The target is a DUF2750 domain-containing protein from Anaerococcus.

Target sequence: MENFKKYTIEDLSPEPLFIVDISWNNKGLKVSLESESGLDKIGILFDETVYLYQDTAEFCKPSWDIDSESDYYPFYYSEKSDMIDRLKEDVDHVRDDEIIHFVIIGLDDVVDVLTTDLPKIFKL

Starting antibody Fv, with heavy (HC) and light (LC) chains each numbered sequentially: VH: EVQLLESGGGLVQPGGSLRLSCAASGIDPEIAYWLYWVRQAPGKGLEWIGSILNLKSRKTYYADSAKGRFTISRDNSKNTLYLQMNSLRAEDTAVYYCARAPPLYPGVFDLWGQGTLVTVSS VL: DIQMTQSPSSLSASVGDRVTITCQASESLEDSYVAWYQQKPGKAPKLLIYRNDELESGVPSRFSGSGSGTDFTLTISSLQPEDFATYYCQQYDPEDLDDITFGGGTKVEIK

Structure prediction before any mutation:
């Protein structure tokens, strides 16, 4: 959580969200979220270059654990992270790229995305 | 209290250039929102020109009529959107609006500026 | 690009009349939505309806939207004196922001 900012969206419901779908095709990487009630449905589209994504069970990501319902927020980003550093170590041709590490926190899992720009977020 | 105000319109000859500004007030520059340029030729309908996300996005989207000639940029420290128009033609004569979409409804224009007139004539 | 054909181009109606304005998309809108705007002379457009049928906050309930596929409608259930304006439909796809198109407009005049 060091160096991460909230990707702040007005009118986002405070209900916790589940990641219910991840699809990566020629239109981009799309992550779909729903509240338990089913009343809040959110789409996230990364339509620029995606270097990688990683879907991890929430209990395997203790630095992103939500300690209480009142502290929950699903969307964070940073231009500096260990995951970015590892990519730049492993892949020479991206070493000088400006990379964004976007984090989507669901109740059951966390999705990390390394990409070149911020995603579109919208109601489904 | 939330307002968009366009400026920089005027008379320009064909082939010339012009830069429009859209000052945003009452909008927090740290909150994600979409900004747009939309134009309306005299007595005609509305035409979308281009889009930009107001945060650290580097992506702009352009209508075919604007590609290669117009450039959208922003200065978040001034909360200002720009439209650089080059190689202007008579058909670019219009009132130019800036507009905003609600956070979760990109492509829907719930806030508009008053518009600035651009006239391209010799 | 999706084209939006709006009709009629103009109409005359009396206060209290039911007014219907239509837009037809050049292809079925499966991933796209329609919004409706009101524009008075010398003013910027004002949002009325989004997502085909959702009423914008502060807009009178006499305005409603409907439609699916290629055919979309704005209805004013009882025309009021302040409703003289030009109305525009707009298609948009929240996932594809480089394909935004407007209809040609419908001018509503009082009889």
């Amino acid at each position: 959580m060091e160096n991460f900012k909230k990707y702040t969206i007005e009118d986002l419901s405070p209900e916790p969200l589940f990641i219910v779908d991840i699809s990566w095709n020629n239109k981009g990487l799309k992550v779909s979220l729903e509240s338990e009630s089913g009343l809040d449905k959110i789409g996230i589209l990364f339509d620029e270059t995606v270097y990688l994504y990683q879907d991890t069970a929430e209990f395997c990501k203790p630095s992103w654990d939500i300690d209480s319902e009142s502290d929950y927020y699903p969307f964070y980003y940073s231009e500096k992270s260990d995951m970015i550093d590892r990519l730049k170590e492993d892949v020479d041709h991206v070493r000088d790229d400006e990379i964004i590490h976007f984090v989507i926190i669901g109740l059951d899992d966390v999705v990390d995305v390394l990409t070149t720009d911020l995603p579109k977020i919208f109601k489904l | 209290e939330v307002q968009l105000l366009e400026s920089g319109g005027g008379l320009v000859q064909p082939g010339g250039s012009l830069r429009l500004s859209c000052a945003a007030s009452g909008i927090d520059p740290e909150i994600a929102y979409w900004l747009y340029w939309v134009r309306q030729a005299p007595g005609k309908g509305l035409e979308w020109i281009g889009s930009i996300l107001n945060l650290k996005s580097r992506k702009t989207y352009y209508a075919d009529s604007a590609k290669g000639r117009f450039t959208i940029s922003r200065d978040n420290s001034k909360n200002t959107l720009y439209l650089q128009m080059n190689s202007l033609r008579a058909e670019d004569t219009a009132v130019y609006y800036c507009a905003r979409a609600p956070p979760l409804y990109p492509g829907v224009f719930d806030l508009w500026g008053q518009g600035t007139l651009v006239t391209v004539s010799s | 690009d999706i084209q939006m054909t709006q009709s009629p181009s103009s109409l005359s109606a009396s206060v209290g009349d039911r007014v219907t304005i239509t837009c037809q998309a050049s292809e079925s809108l499966e991933d796209s939505y329609v919004a409706w705007y009101q524009q008075k002379p010398g003013k910027a457009p004002k949002l009325l309806i989004y997502r085909n049928d959702e009423l914008e906050s502060g807009v009178p309930s006499r305005f409603s939207g409907s439609g699916s596929g290629t055919d979309f409608t704005l209805t004013i259930s009882s025309l009021q004196p302040e409703d003289f304006a030009t109305y525009y439909c707009q298609q948009y796809d929240p996932e594809d922001l480089d394909d935004i198109t407007f209809g040609g407009g419908t001018k509503v005049e009082i009889k």

All structures and effects described here are computed, and none has been measured experimentally.

The first round changes HC Ile31 to Gln, HC Lys59 to Val and HC Leu104 to Met, and ranks worse than the starting design, which remains the reference. HC Met104 keeps the leucine's contacts, but HC Gln31 loses the target's Glu10. HC Val59 cannot make the lysine's salt bridge to target Glu48, a plausible cost.

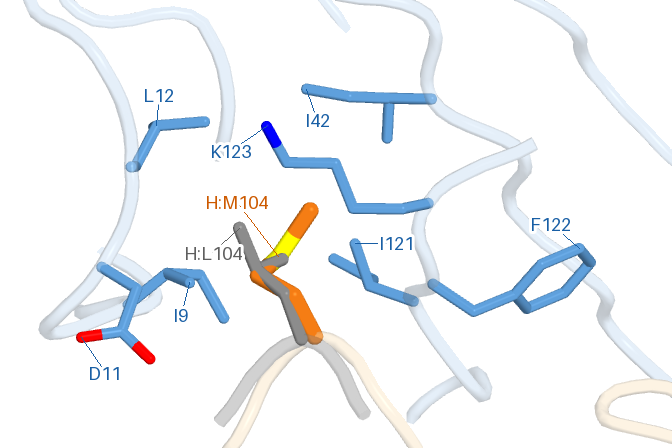
HC Leu104 to Met near target Ile9, Ile121 and Phe122, with the old side chain gray, the new orange and the target blue. Dashes in these pictures mark polar contacts in a single prediction; some don't hold up in repeat predictions, and the text doesn't count them.

HC Arg58 to Lys with LC Asp96 to Ser comes out ahead in the prediction and becomes the reference. The edited sites hardly explain it: HC 58 keeps its backbone hydrogen bond to target Asp117, and LC 96 still only grazes target Lys120. Elsewhere some contacts go and others appear, including a salt bridge from LC Asp31 to target Lys27.

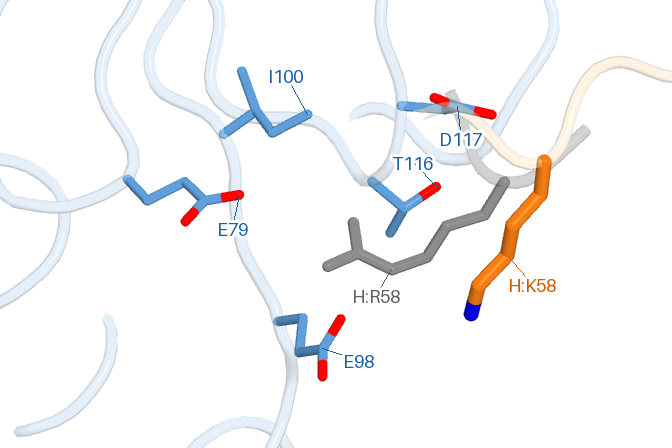
HC Arg58 to Lys near target Glu98 and Asp117.

With HC Leu53 to Gln and HC Lys58 to Arg, predicted affinity is lower. HC Gln53 trades packing on target Leu118 for a hydrogen bond to Tyr7, while HC Arg58 reaches target Glu98 and the Thr116 backbone. These CDR-H2 contacts look reasonable and leave the loss unexplained.

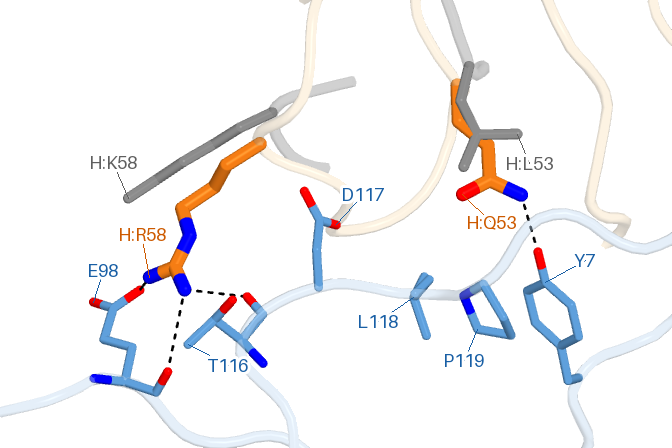
HC Lys58 to Arg and HC Leu53 to Gln near target Tyr7, Glu98 and Leu118.

The next round combines HC Leu55 to Pro, HC Lys58 to Arg and LC Glu95 to Trp, for a predicted gain. In CDR-L3, LC Trp95 gives up a salt bridge to target Lys30 but spreads across Lys30, Gly43, Ile44, Leu45, Phe122 and Leu124. A broad ring suits this largely nonpolar strand surface and may outweigh HC Pro55 losing target Tyr7 and Leu118. HC Arg58 again pairs with target Glu98. All three edits carry forward.

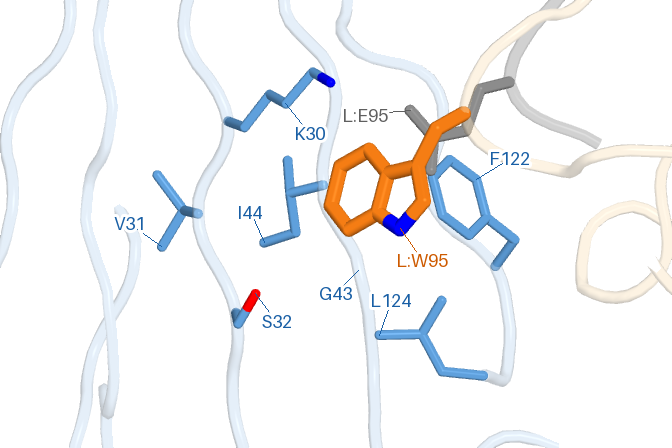
LC Glu95 to Trp near target Lys30, Gly43 and Phe122.

HC Lys59 to Pro, HC Leu104 to Ile and LC Arg51 to Trp together rank far worse. HC Lys59 had bridged target Asp47 and Glu48 and hydrogen-bonded to Asp117 through its backbone; proline offers neither charge nor an amide hydrogen. HC Ile104 loses target Ile9 and Ile121, and LC Trp51 replaces a hydrogen bond to the target's Leu124 backbone with packing.

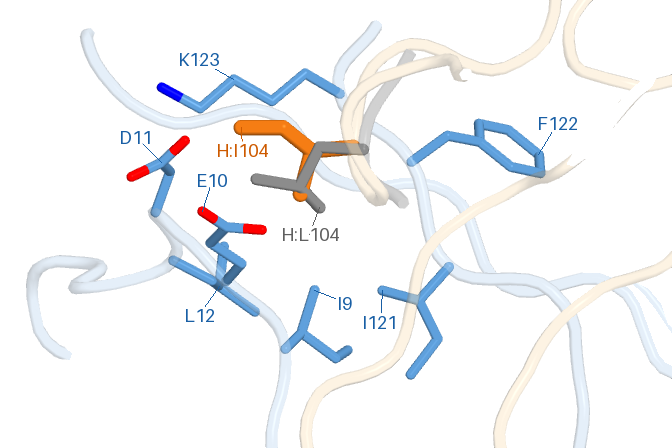
HC Leu104 to Ile near target Ile9, Asp11 and Ile121.

A large predicted loss follows HC Ala32 to Met, HC Trp34 to Tyr and LC Trp95 to Ile. Both CDR-H1 edits add contacts, including with target Ile121, but LC Ile95 retains only Phe122 from the tryptophan's target patch. That shrunken footprint is a likely cause.

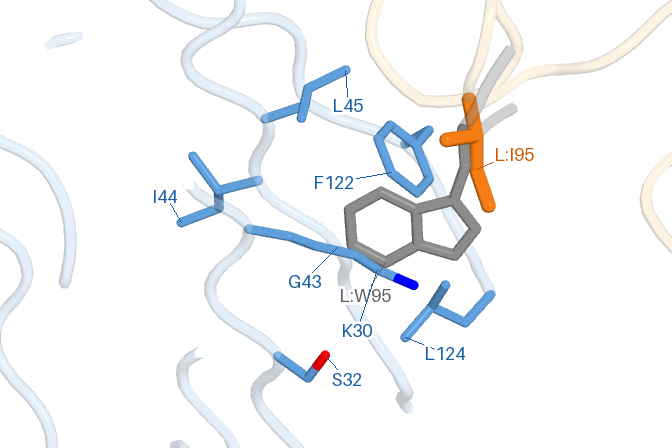
LC Trp95 to Ile near target Gly43, Leu45 and Phe122.

Pairing HC Lys59 to Glu with LC Trp95 to Tyr is expected to reduce affinity sharply. HC Glu59 puts a negative charge beside the target's Glu48 and Asp117, where repulsion is likely. LC Tyr95 covers much of the tryptophan's patch, but its smaller ring misses target Gly43 and Ile44.

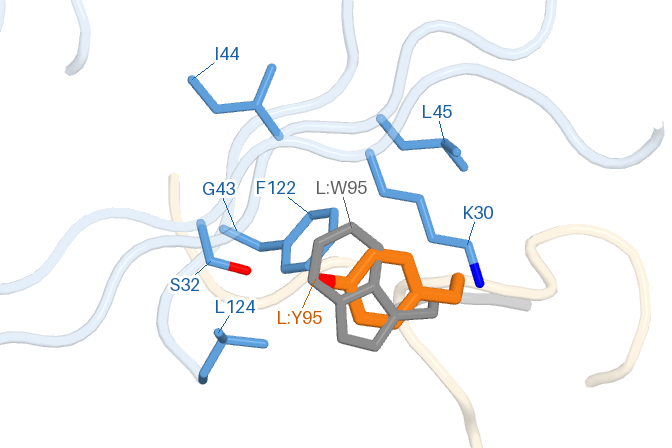
LC Trp95 to Tyr near target Gly43, Ile44 and Phe122.

Changing HC Lys56 to Val, HC Leu104 to Val and LC Pro94 to Glu puts the design far behind in the prediction. The complex cannot be placed reliably, so the new contacts are unknown. The original residues had engaged target Tyr77, Leu118, Ile9, Ile121 and Phe122, so several supports may have gone at once.

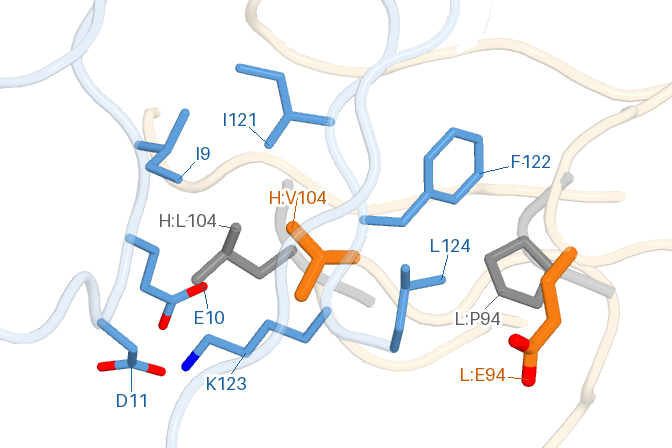
HC Leu104 to Val and LC Pro94 to Glu, with target Ile9, Ile121 and Phe122.

HC Leu53 to Gln, HC Pro103 to Ala and LC Ser96 to Asp rank better and give the new reference. HC Gln53 keeps the leucine's current contact with target Lys120 and adds a hydrogen bond to Tyr7. HC Ala103 only brushes target Ile9, where the proline packed, and LC 96 has no lasting contact either way. The hydrogen bond may help, but it also appeared in the third round's loss, so context seems to matter.

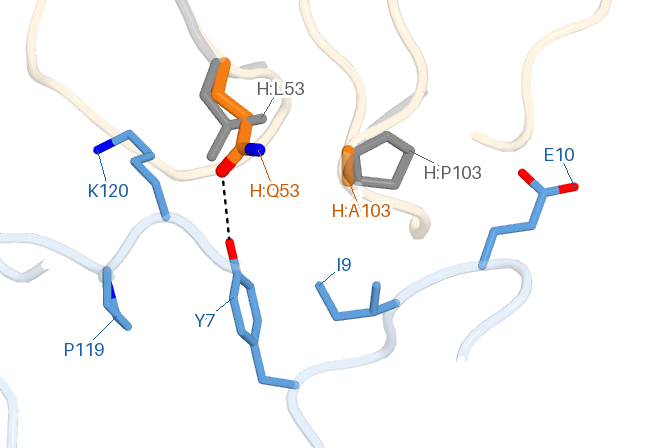
HC Leu53 to Gln and HC Pro103 to Ala near target Tyr7, Ile9 and Lys120.

Predicted affinity is lower after HC Lys59 to Tyr and LC Leu97 to Lys. HC Tyr59 rests against target Glu48 without either salt bridge. LC Lys97 leaves target Leu45 for Phe122 and stays beside Lys120, probably a poor neighbor for another positive charge.

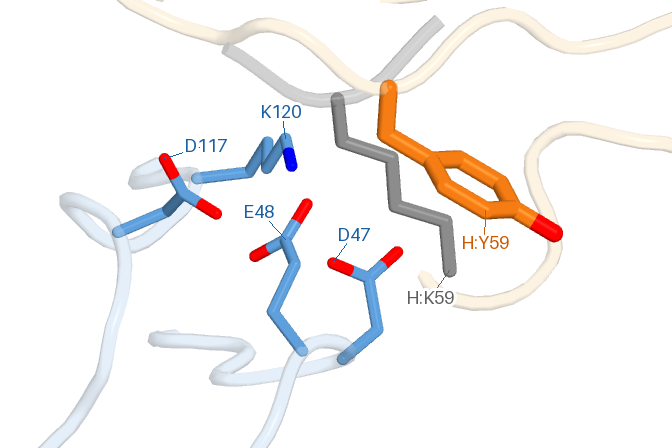
HC Lys59 to Tyr near target Asp47 and Glu48.

The combination of HC Leu104 to Arg, HC Tyr105 to Asn and LC Leu97 to Ile ranks worse. In CDR-H3, HC Arg104 gains a salt bridge to target Asp11 but abandons Ile9, Leu12, Ile121 and Phe122. HC Asn105 lets go of target Lys123, and LC Ile97 hardly reaches target Leu45. The new charge pair apparently cannot repay so much lost packing.

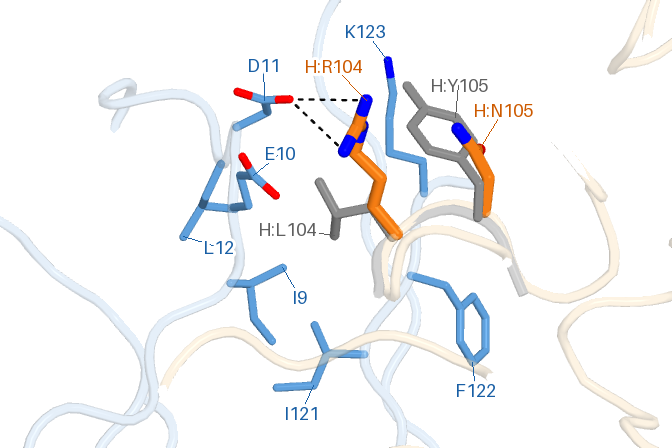
HC Leu104 to Arg and HC Tyr105 to Asn near target Asp11, Phe122 and Lys123.

HC Ile31 to Val, HC Lys59 to Asn and HC Ala103 to His come out behind in the prediction. HC Val31 still touches target Glu10, and HC His103 settles against target Ile9. HC Asn59 hydrogen-bonds to target Asp47 but forms no salt bridges, suggesting that polarity alone is not enough here.

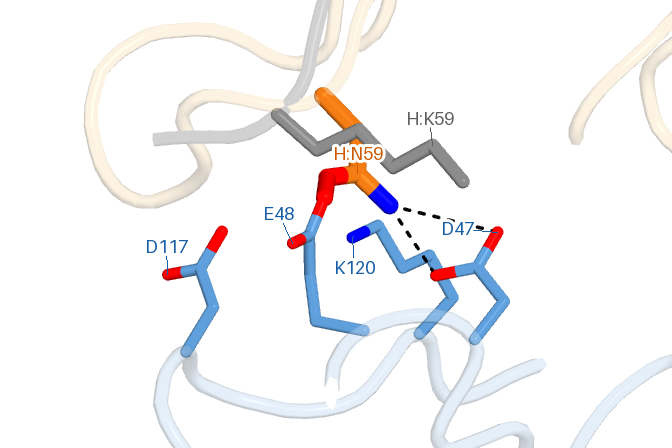
HC Lys59 to Asn near target Asp47 and Glu48.

For HC Ala103 to Ser, LC Pro94 to Asp and LC Leu97 to Pro, the result is a large predicted loss. Local contacts do not account for it: HC Ser103 and LC Asp94 add hydrogen bonds to target Glu10 and Lys120, and LC Pro97 keeps the leucine's partners. HC Gln53, Ser57 and Tyr61 all lose contacts with target Lys120, so moving a proline within CDR-L3 may disturb the wider fit.

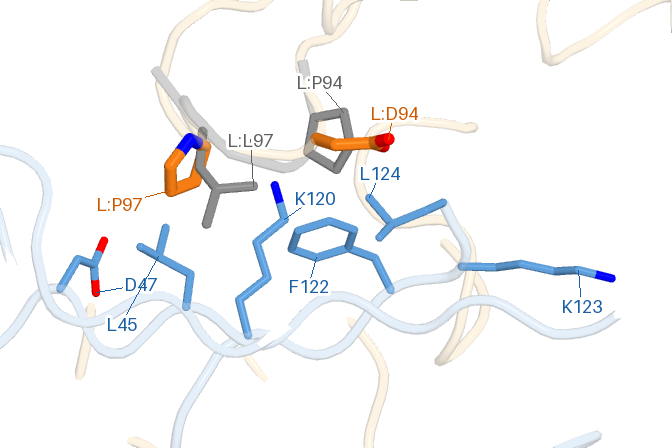
LC Pro94 to Asp and LC Leu97 to Pro near target Leu45, Lys120 and Phe122.

HC Ala103 to Gly with HC Tyr105 to Arg is expected to reduce affinity. HC 103 makes little contact before or after, though glycine may loosen the loop. HC Arg105 loses the tyrosine's packing on target Lys123, whose charge it shares.

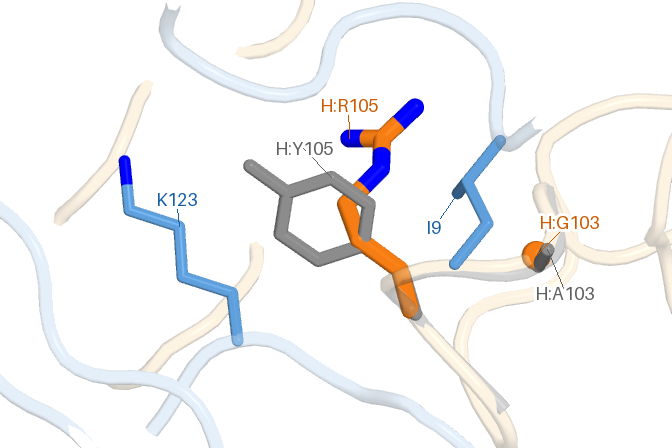
HC Ala103 to Gly and HC Tyr105 to Arg near target Ile9 and Lys123.

Three CDR-H2 edits, HC Gln53 to Asp, HC Ser57 to Lys and HC Lys59 to Ser, rank worse. HC Asp53 swaps its hydrogen bond to target Tyr7 for a salt bridge to Lys120. HC Lys57 loses the serine's bonds to target Asp117 and Lys120, and HC Ser59 manages only a hydrogen bond to target Glu48. The weakened polar network probably outweighs the new bridge.

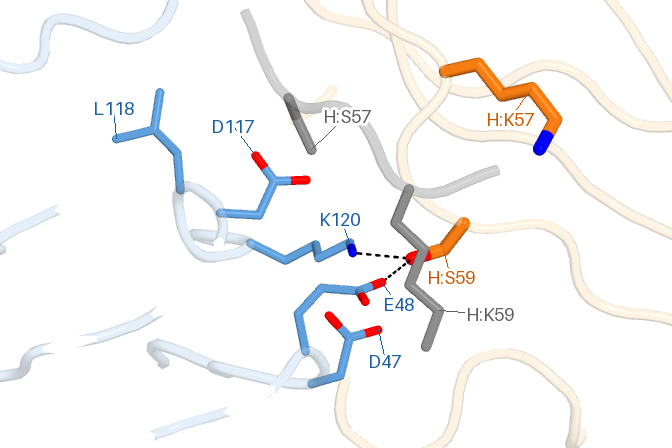
HC Lys59 to Ser and HC Ser57 to Lys near target Glu48, Asp117 and Lys120.

Predicted affinity is lower with HC Ala32 to Asn, HC Leu104 to Asn and LC Tyr33 to Val. HC Asn32 gains a hydrogen bond to target Tyr7, and LC Val33 loses a marginal touch on target Leu124. HC Asn104 keeps the backbone bond to target Lys123 but sheds the leucine's hydrophobic packing, likely the greater cost.

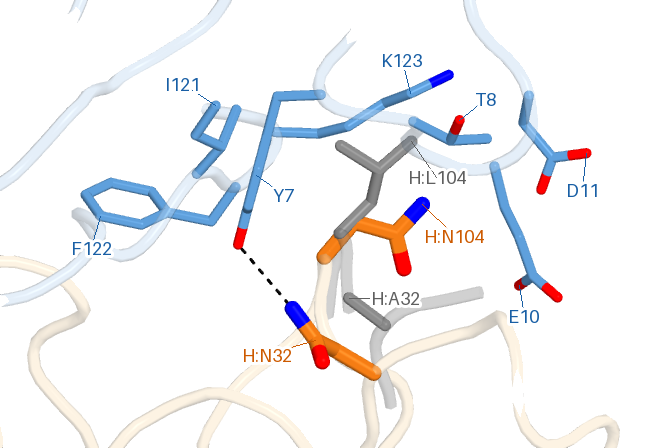
HC Leu104 to Asn and HC Ala32 to Asn near target Tyr7, Ile121 and Lys123.

The best design overall comes from the ninth round and ranks far better than the start, with a confidently predicted interface. Its net edits are HC Leu53 to Gln, HC Leu55 to Pro, HC Pro103 to Ala and LC Glu95 to Trp.

Final sequence: VH: EVQLLESGGGLVQPGGSLRLSCAASGIDPEIAYWLYWVRQAPGKGLEWIGSIQNPKSRKTYYADSAKGRFTISRDNSKNTLYLQMNSLRAEDTAVYYCARAPALYPGVFDLWGQGTLVTVSS VL: DIQMTQSPSSLSASVGDRVTITCQASESLEDSYVAWYQQKPGKAPKLLIYRNDELESGVPSRFSGSGSGTDFTLTISSLQPEDFATYYCQQYDPWDLDDITFGGGTKVEIK

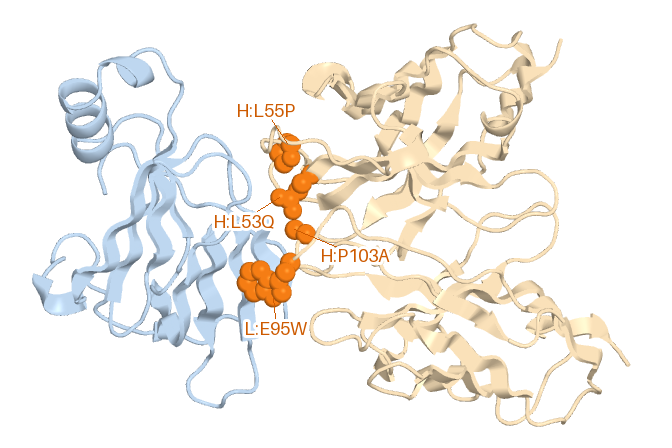
The final complex, target pale blue and binder pale orange, with side chains that differ from the start as orange spheres.

No edit is tested alone, so each preference is an inference. The predictions favor two hydrophobic anchors around the target's Phe122: tryptophan at LC 95, spanning the surface from Lys30 to Leu124, and leucine at HC 104, packed against Ile9, Leu12 and Ile121 with its backbone bonded to Lys123. HC Tyr105, LC Pro94 and LC Leu97 extend that packing.

At the target's acidic loops, they favor lysine at HC 59 for Asp47 and Glu48, and a small hydroxyl at HC 57 for Asp117 and nearby Lys120. HC Arg58 and Gln53 fit the final design, though with mixed support. The predictions argue against neutralizing or reversing the charge at HC 59, shrinking LC 95, or trading hydrophobic packing for an isolated polar contact.